The target is the RlpA-like protein double-psi beta-barrel domain-containing protein from Tieghemiomyces parasiticus.

Target sequence: MTSILTPPIVAATKTVPAFRQEDHVMVGSCNIRCEPGSLWISLGSAEMQNPPNPNSNPKCGKLATVTFDGGPPLNLTITDTCDDCGHNGYAVAVSGAAAKALGPKFMALDRPDITYSINS

Starting minibinder sequence: FIYPKSPKAFLTSPNEYLLRAKVRVKSKEEPRVEVFVEINGKERKVEPEVVLRDGVLYFSAPISTDTDPLNYRVRVRIL

Predicted structure:
Amino acid sequence: MTSILTPPIVAATKTVPAFRQEDHVMVGSCNIRCEPGSLWISLGSAEMQNPPNPNSNPKCGKLATVTFDGGPPLNLTITDTCDDCGHNGYAVAVSGAAAKALGPKFMALDRPDITYSINS
Amino acid sequence: FIYPKSPKAFLTSPNEYLLRAKVRVKSKEEPRVEVFVEINGKERKVEPEVVLRDGVLYFSAPISTDTDPLNYRVRVRIL
Repeated sequence: MTSILTPPIVAATKTVPAFRQEDHVMVGSCNIRCEPGSLWISLGSAEMQNPPNPNSNPKCGKLATVTFDGGPPLNLTITDTCDDCGHNGYAVAVSGAAAKALGPKFMALDRPDITYSINS
Repeated sequence: FIYPKSPKAFLTSPNEYLLRAKVRVKSKEEPRVEVFVEINGKERKVEPEVVLRDGVLYFSAPISTDTDPLNYRVRVRIL
């Protein structure tokens, strides 16, 4: 039986390089204040596809679920857009606290691949 | 008007941020621009430092607010 009458809504996953961002106080494209020690992610411009007012992006404030090297999932708040991260607009940046939470293997690598999906 | 898609504001001192934003343009020469920042519902014209590189105009300007959280929107007019 090959028929699927209504396919389930499944969050798309992507495997992309991840940059580690230095912790500092900033307000990015989502108008969300990022504090040192908080768990956030800056998604690439191709994923975000920001409207004219980037604060209005429905992804702002949502969670992205990130895994590294088959490890446990980590939920990061989508707060910003990285239009210079590369990988055809899909590479991401994670907060310093997020990088530490992904573990020492992640911290030891330059631009390790992570897998992410966006929660609605 | 053109709306930067990835503006950022970095806290530099109490109630002061460094705004950075960019827009793509077709001009090979630096065009004249007007940059406006709406902060908490009130819009002001700013005088940014502007650099043109590889078809992208980069803007840098201090902005300040006495409210928390910072809520801002940037728009640019090419003259």

Every structure and outcome here comes from computational prediction, and none of the binding has been measured.

What happens when the binder takes Y17M in its second strand and R73G in its seventh? Predicted binding is much weaker, so the starting design remains the reference. Tyr17 hydrogen-bonds to the target's Arg33, which methionine cannot match, and Met17 rests against the target's Val27 instead. Arg73 lies along the target's Asn53, whereas glycine only grazes nearby Asn55. Either loss could be responsible.

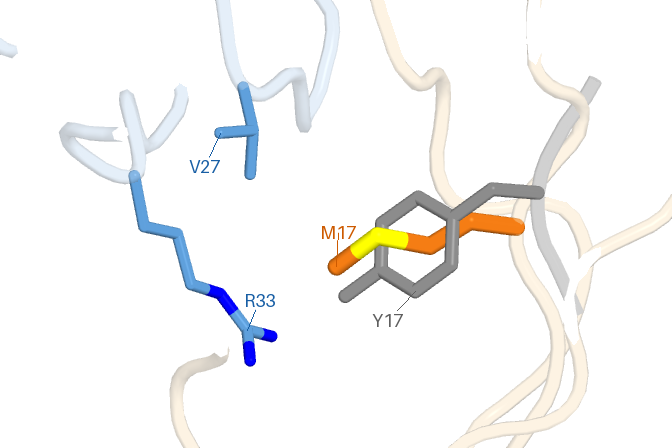
Y17M near the target's Val27 and Arg33, with the old side chain in gray, the new one in orange and target residues in blue, as in every close-up. These views use one predicted model apiece and draw its polar contacts as dashes; the description keeps to bonds found in a majority of the models.

How does the binder respond to F1D at its N-terminus and E49S in its fifth strand? Predicted binding is improved, and this variant becomes the reference. Neither position holds a lasting contact with the target before or after, and the binder's Tyr3 and Lys8 even lose their packing with the target's Pro52 and Met26. The contacts do not explain the gain, and neither substitution can be credited alone.

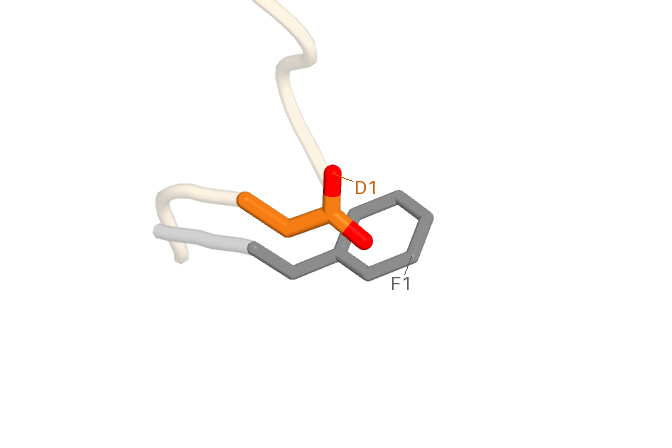
F1D, with no target residue close enough to show.

What does R73F do? Predicted affinity is higher, and Phe73 is carried forward. Like arginine, phenylalanine lies against the target's Asn53, but it offers a rigid, uncharged face in place of a flexible, charged chain. The binder's Tyr3 and Lys8 recover their packing, and its Lys5 now reaches the target's Pro51. The ring may help seat the binder against this proline-rich loop.

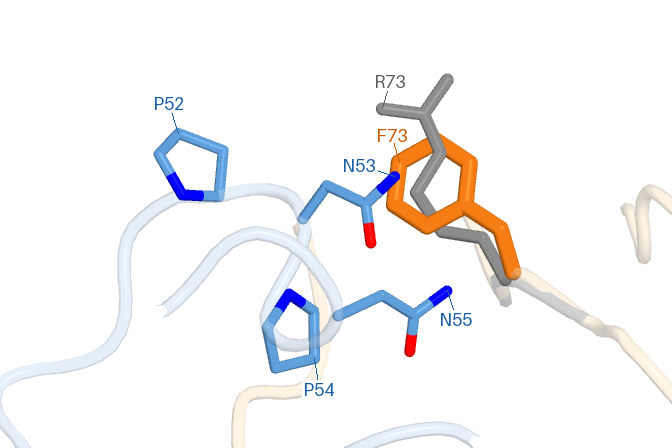
R73F beside the target's Pro52, Asn53, Pro54 and Asn55.

What about P4F, in the binder's N-terminal loop? The predicted effect is strongly negative. Pro4 only brushes the target's Pro52 and Pro54, yet with phenylalanine there the binder can no longer be placed reliably. Proline restricts the backbone, so its role may be to shape the loop for the neighbors that do the binding.

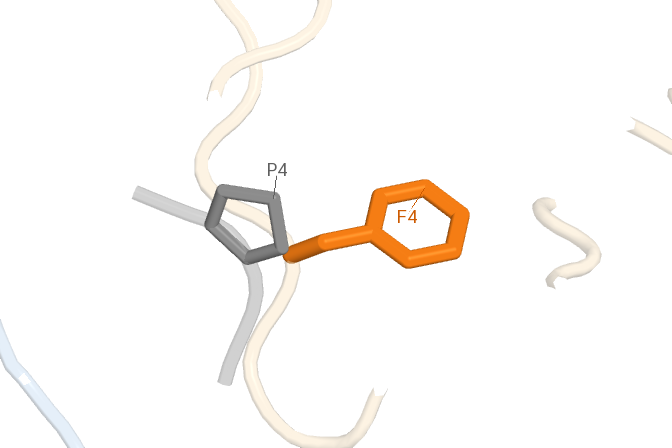
P4F, with no target residue near enough to draw.

How does R24E, a charge reversal in the second strand, fare? Predicted binding is essentially unchanged, and the reference stays. Neither arginine nor glutamate engages the target consistently, which probably explains why the charge matters so little. Elsewhere, the binder's Ser6 gains contact with the target's Asp83, while its Phe10 loses contact with the target's His24.

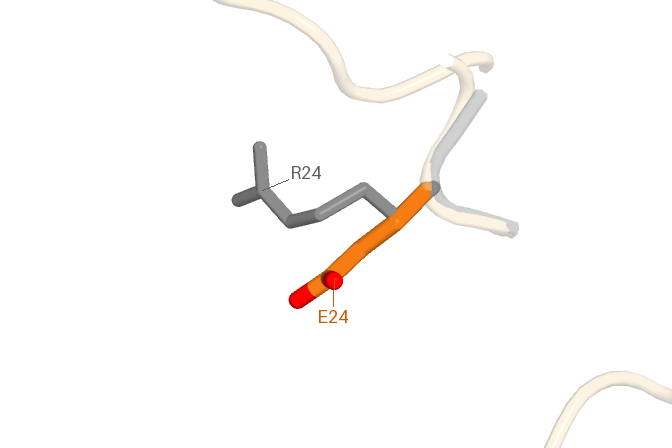
R24E, with no target residue within drawing range.

What comes of S6T, in the N-terminal loop? Predicted affinity is about the same, and serine is retained. Ser6 sits against the target's Thr81 and hydrogen-bonds to its backbone. Threonine touches both Thr81 and Asp83 and hydrogen-bonds to Asp83 instead. This looks like an even trade, with either small hydroxyl side chain finding a partner.

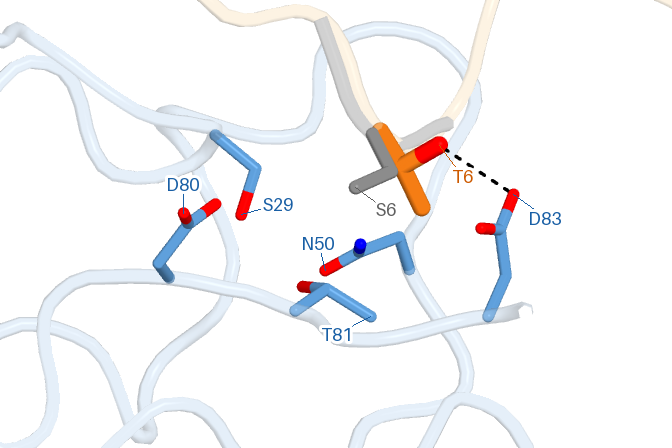
S6T among the target's Ser29, Asn50, Asp80, Thr81 and Asp83.

What follows from A9D in the first strand together with Y72H in the seventh? Predicted binding is greatly reduced, and no dependable bound arrangement emerges. In the reference, Ala9 pairs backbone to backbone with the target's Val27. Tyr72 leans on that same valine, hydrogen-bonds to the backbone of the target's Val27 and Gly28, and uses its own backbone to bond with the target's Asn31 and Asn55. A charge beside the valine could be costly, as could histidine's shorter reach, but the two cannot be separated here.

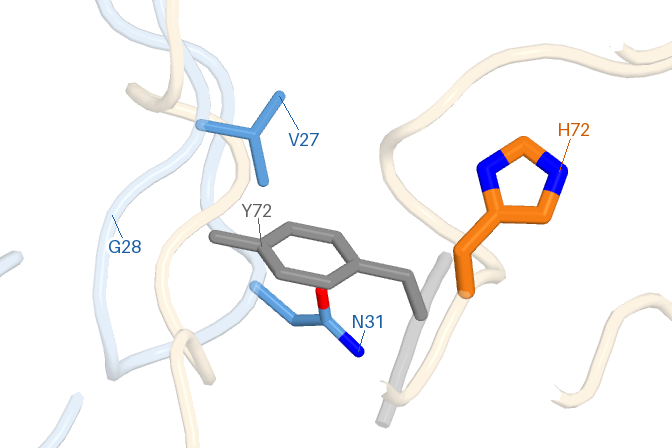
Y72H near the target's Val27, Gly28 and Asn31, with the variant laid onto the reference's pose.

What if P7A removes a proline from the N-terminal loop while F73P puts one in the seventh strand? Predicted affinity is far lower, and the binder's position becomes uncertain. Pro7 normally forms a backbone hydrogen bond with the target's Ser29 and nestles against Ser29 and Pro54. Alanine may loosen that fit. Proline at 73 removes the ring facing the target's Asn53 and could distort the strand. Either might account for the drop.

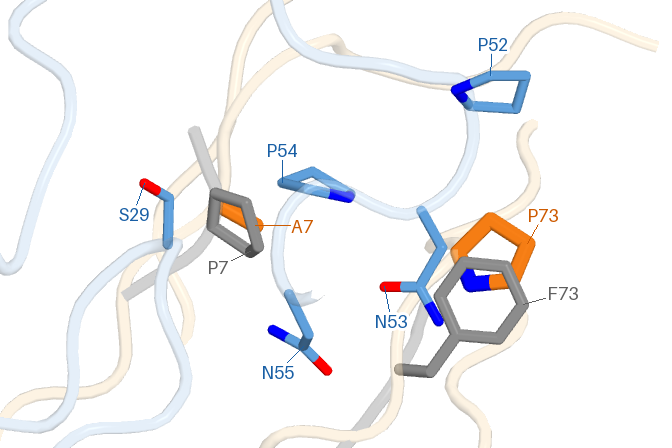
P7A and F73P with the target's Ser29, Pro52, Asn53, Pro54 and Asn55.

What does removing a side chain with K5G do? The predicted effect is neutral, and Lys5 stays. Glycine gives up lysine's packing with the target's Asn50 and Pro51 but keeps the backbone hydrogen bond to Asn50. The backbone seems to supply most of what this loop position contributes.

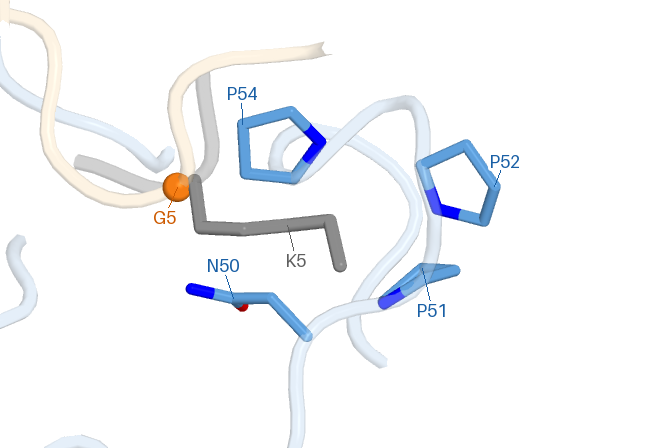
K5G beside the target's Asn50, Pro51, Pro52 and Pro54.

How does L11F, in the first strand, compare? Predicted binding holds level, and the substitution is not adopted. Both leucine and phenylalanine pair through the backbone with the target's Val25 and rest against it. Either hydrophobic side chain appears to cover the valine adequately.

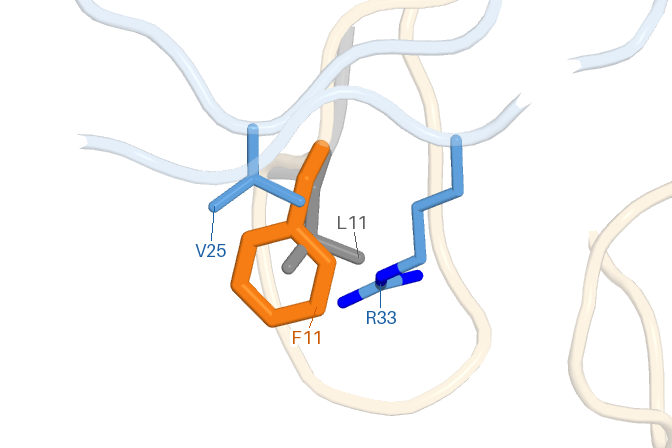
L11F near the target's Val25 and Arg33.

What results from combining A9V and Y72D? Predicted binding is far weaker. Val9 keeps the backbone pairing with the target's Val27. Asp72 still bonds to the target's Asn31 and Asn55, but loses tyrosine's packing with Val27 and its hydrogen bonds to the backbone of Val27 and Gly28. The binder's Pro7 also loses its bond to the target's Ser29. A short, charged side chain seems a poor stand-in for tyrosine, though the bulkier Val9 may share the blame.

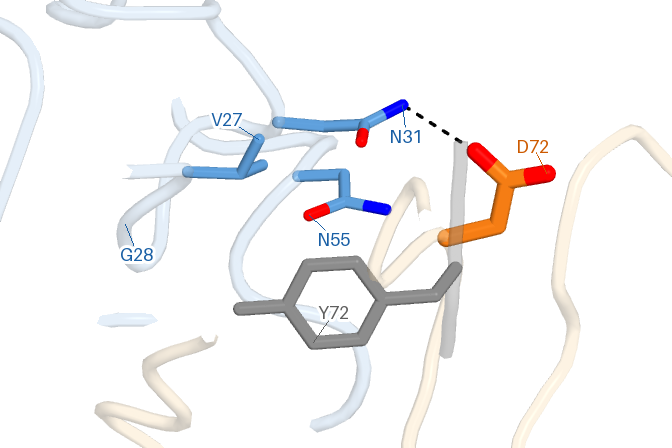
Y72D with the target's Val27, Gly28, Asn31 and Asn55.

And Y3F, in the N-terminal loop, paired with A9F? The predicted effect is large and negative. Phe3 meets the target's Pro52 as tyrosine does, and Phe9 keeps the backbone bond to the target's Val27. However, the binder's Pro7 loses both its hydrogen bond and its packing with the target's Ser29. That bond also disappears in the Val9 variant, suggesting that bulk at position 9 displaces the neighboring loop, although position 9 is never changed alone.

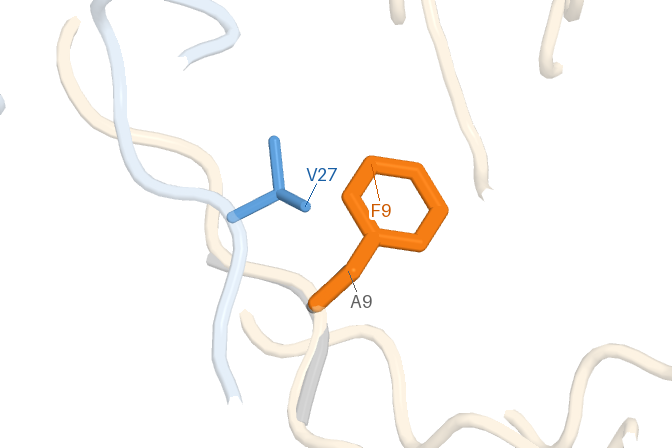
A9F next to the target's Val27.

What is the effect of E30K, a charge reversal in a binder loop? Predicted affinity hardly moves, and Glu30 is kept. Neither side chain has a persistent partner on the target, so the interface probably feels little of the switch.

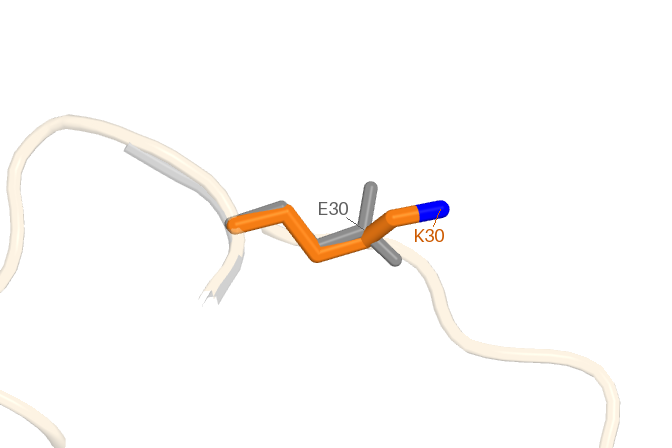
E30K, with no target residue close enough to appear.

What does lengthening a loop side chain with D68E do? Predicted binding is stronger, and this variant is the new reference. Aspartate and glutamate both form a salt bridge with the target's Arg33. Glutamate's extra methylene may let the charges meet with less strain, though the contacts themselves show no difference.

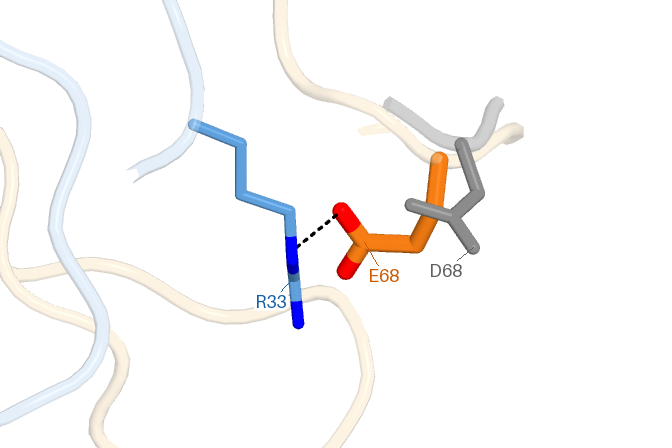
D68E and the target's Arg33.

How does L11F behave with Glu68 in place? Predicted binding is again unchanged, so Leu11 remains. Phenylalanine reproduces leucine's backbone bond and packing with the target's Val25, and the larger ring brings no evident benefit.

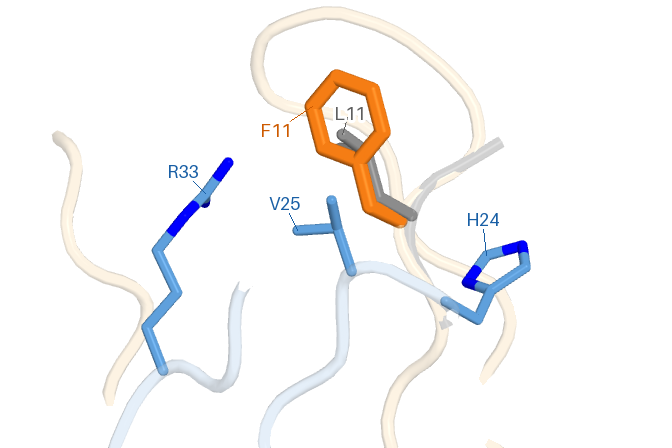
L11F near the target's His24, Val25 and Arg33.

What do Y17E and F73Y do together? Predicted affinity falls sharply, and the complex has no trustworthy arrangement. The variant removes the tyrosine that hydrogen-bonds to the target's Arg33 and adds a hydroxyl to the ring facing the target's Asn53. Glutamate could in principle pair with arginine, but it may be too short from this position. The individual effects remain unresolved.

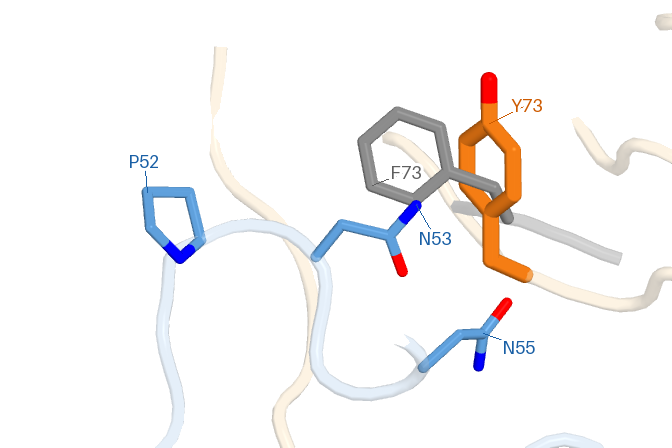
F73Y beside the target's Pro52, Asn53 and Asn55.

What happens with P4M? Predicted binding is reduced. Methionine skims the target's Pro52 and Pro54 much as proline does, but the binder's Lys5 loses contact with the target's Pro51, and its Pro7 with Pro54. New packing by the binder's Lys22 and Phe73 apparently does not compensate. As with P4F, the result suggests that proline holds this loop in a useful shape.

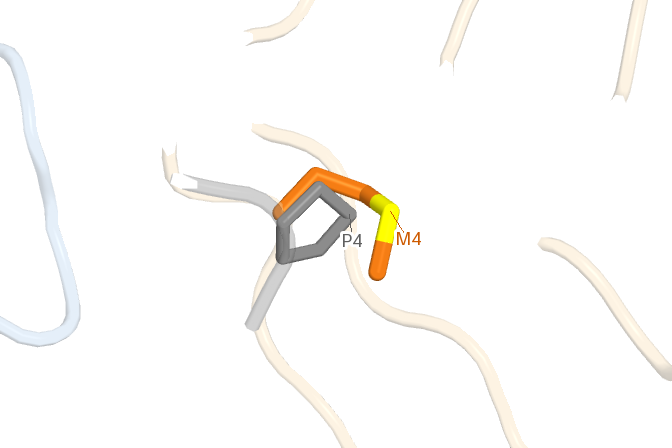
P4M, with no target residue near enough to include.

What about R24E combined with P69E, in the loop before the seventh strand? Predicted binding is much the same, and neither is carried forward. Neither position contacts the target reliably, before or after. The binder's Asn71 loses its hydrogen bond to the target's Asn31, at little apparent cost.

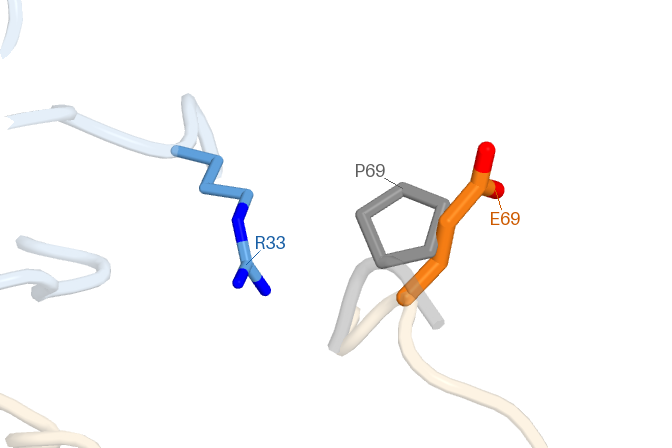
P69E near the target's Arg33.

What does Y17L do on its own? Predicted binding is much weaker. Leucine cannot make tyrosine's hydrogen bond to the target's Arg33 and finds no other lasting partner. The binder's Lys8 and Leu70 also lose their packing with the target's Met26 and Val27. This isolates position 17 as important, and suggests that it contributes to the losses in the Met17 and Glu17 variants too.

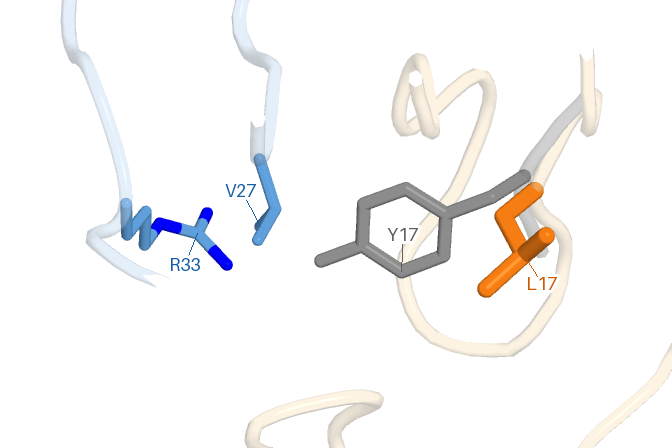
Y17L near the target's Val27 and Arg33.

The best design overall carries F1D, E49S, D68E and R73F. Its predicted binding is much stronger than the starting design's, and its interface is modelled with confidence.

Final sequence: DIYPKSPKAFLTSPNEYLLRAKVRVKSKEEPRVEVFVEINGKERKVEPSVVLRDGVLYFSAPISTDTEPLNYFVRVRIL

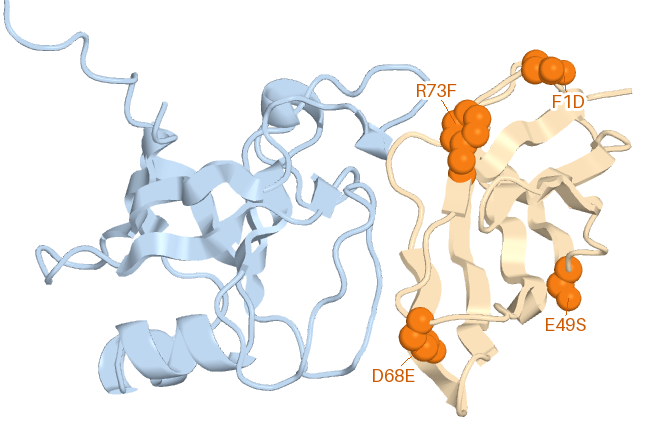
The final complex, with the target in pale blue, the binder in pale orange and the side chains that differ from the start as orange spheres.

The predictions favor a binder that pairs its backbone with the target's Val25, Val27 and Ser29, here through Leu11, Ala9 and Pro7. Position 11 accepts leucine or phenylalanine, while position 9 is probably best kept small. Tyr72 both covers the target's Val27 and hydrogen-bonds to the backbone there, and Phe73 is preferred over arginine against the target's Asn53. Around the target's Arg33, the favored partners are tyrosine at 17 and glutamate at 68.

The binder's N-terminal loop does best with Pro4, accepts serine or threonine at 6, and can spare the side chain at 5. Its Lys8 and Lys22 form salt bridges with the target's Asp80 and with Asp83 and Asp84, respectively, and its Phe10 lies against the target's His24 and Met26, although none of these binder positions is varied.

The clearest things to avoid are replacing Tyr17 or Pro4, since single substitutions there lower predicted affinity. Changes to Pro7, Ala9 or Tyr72 and removal of the ring at 73 also look risky, but that evidence comes only from paired substitutions. Charge reversals at binder positions 24 and 30 make little predicted difference.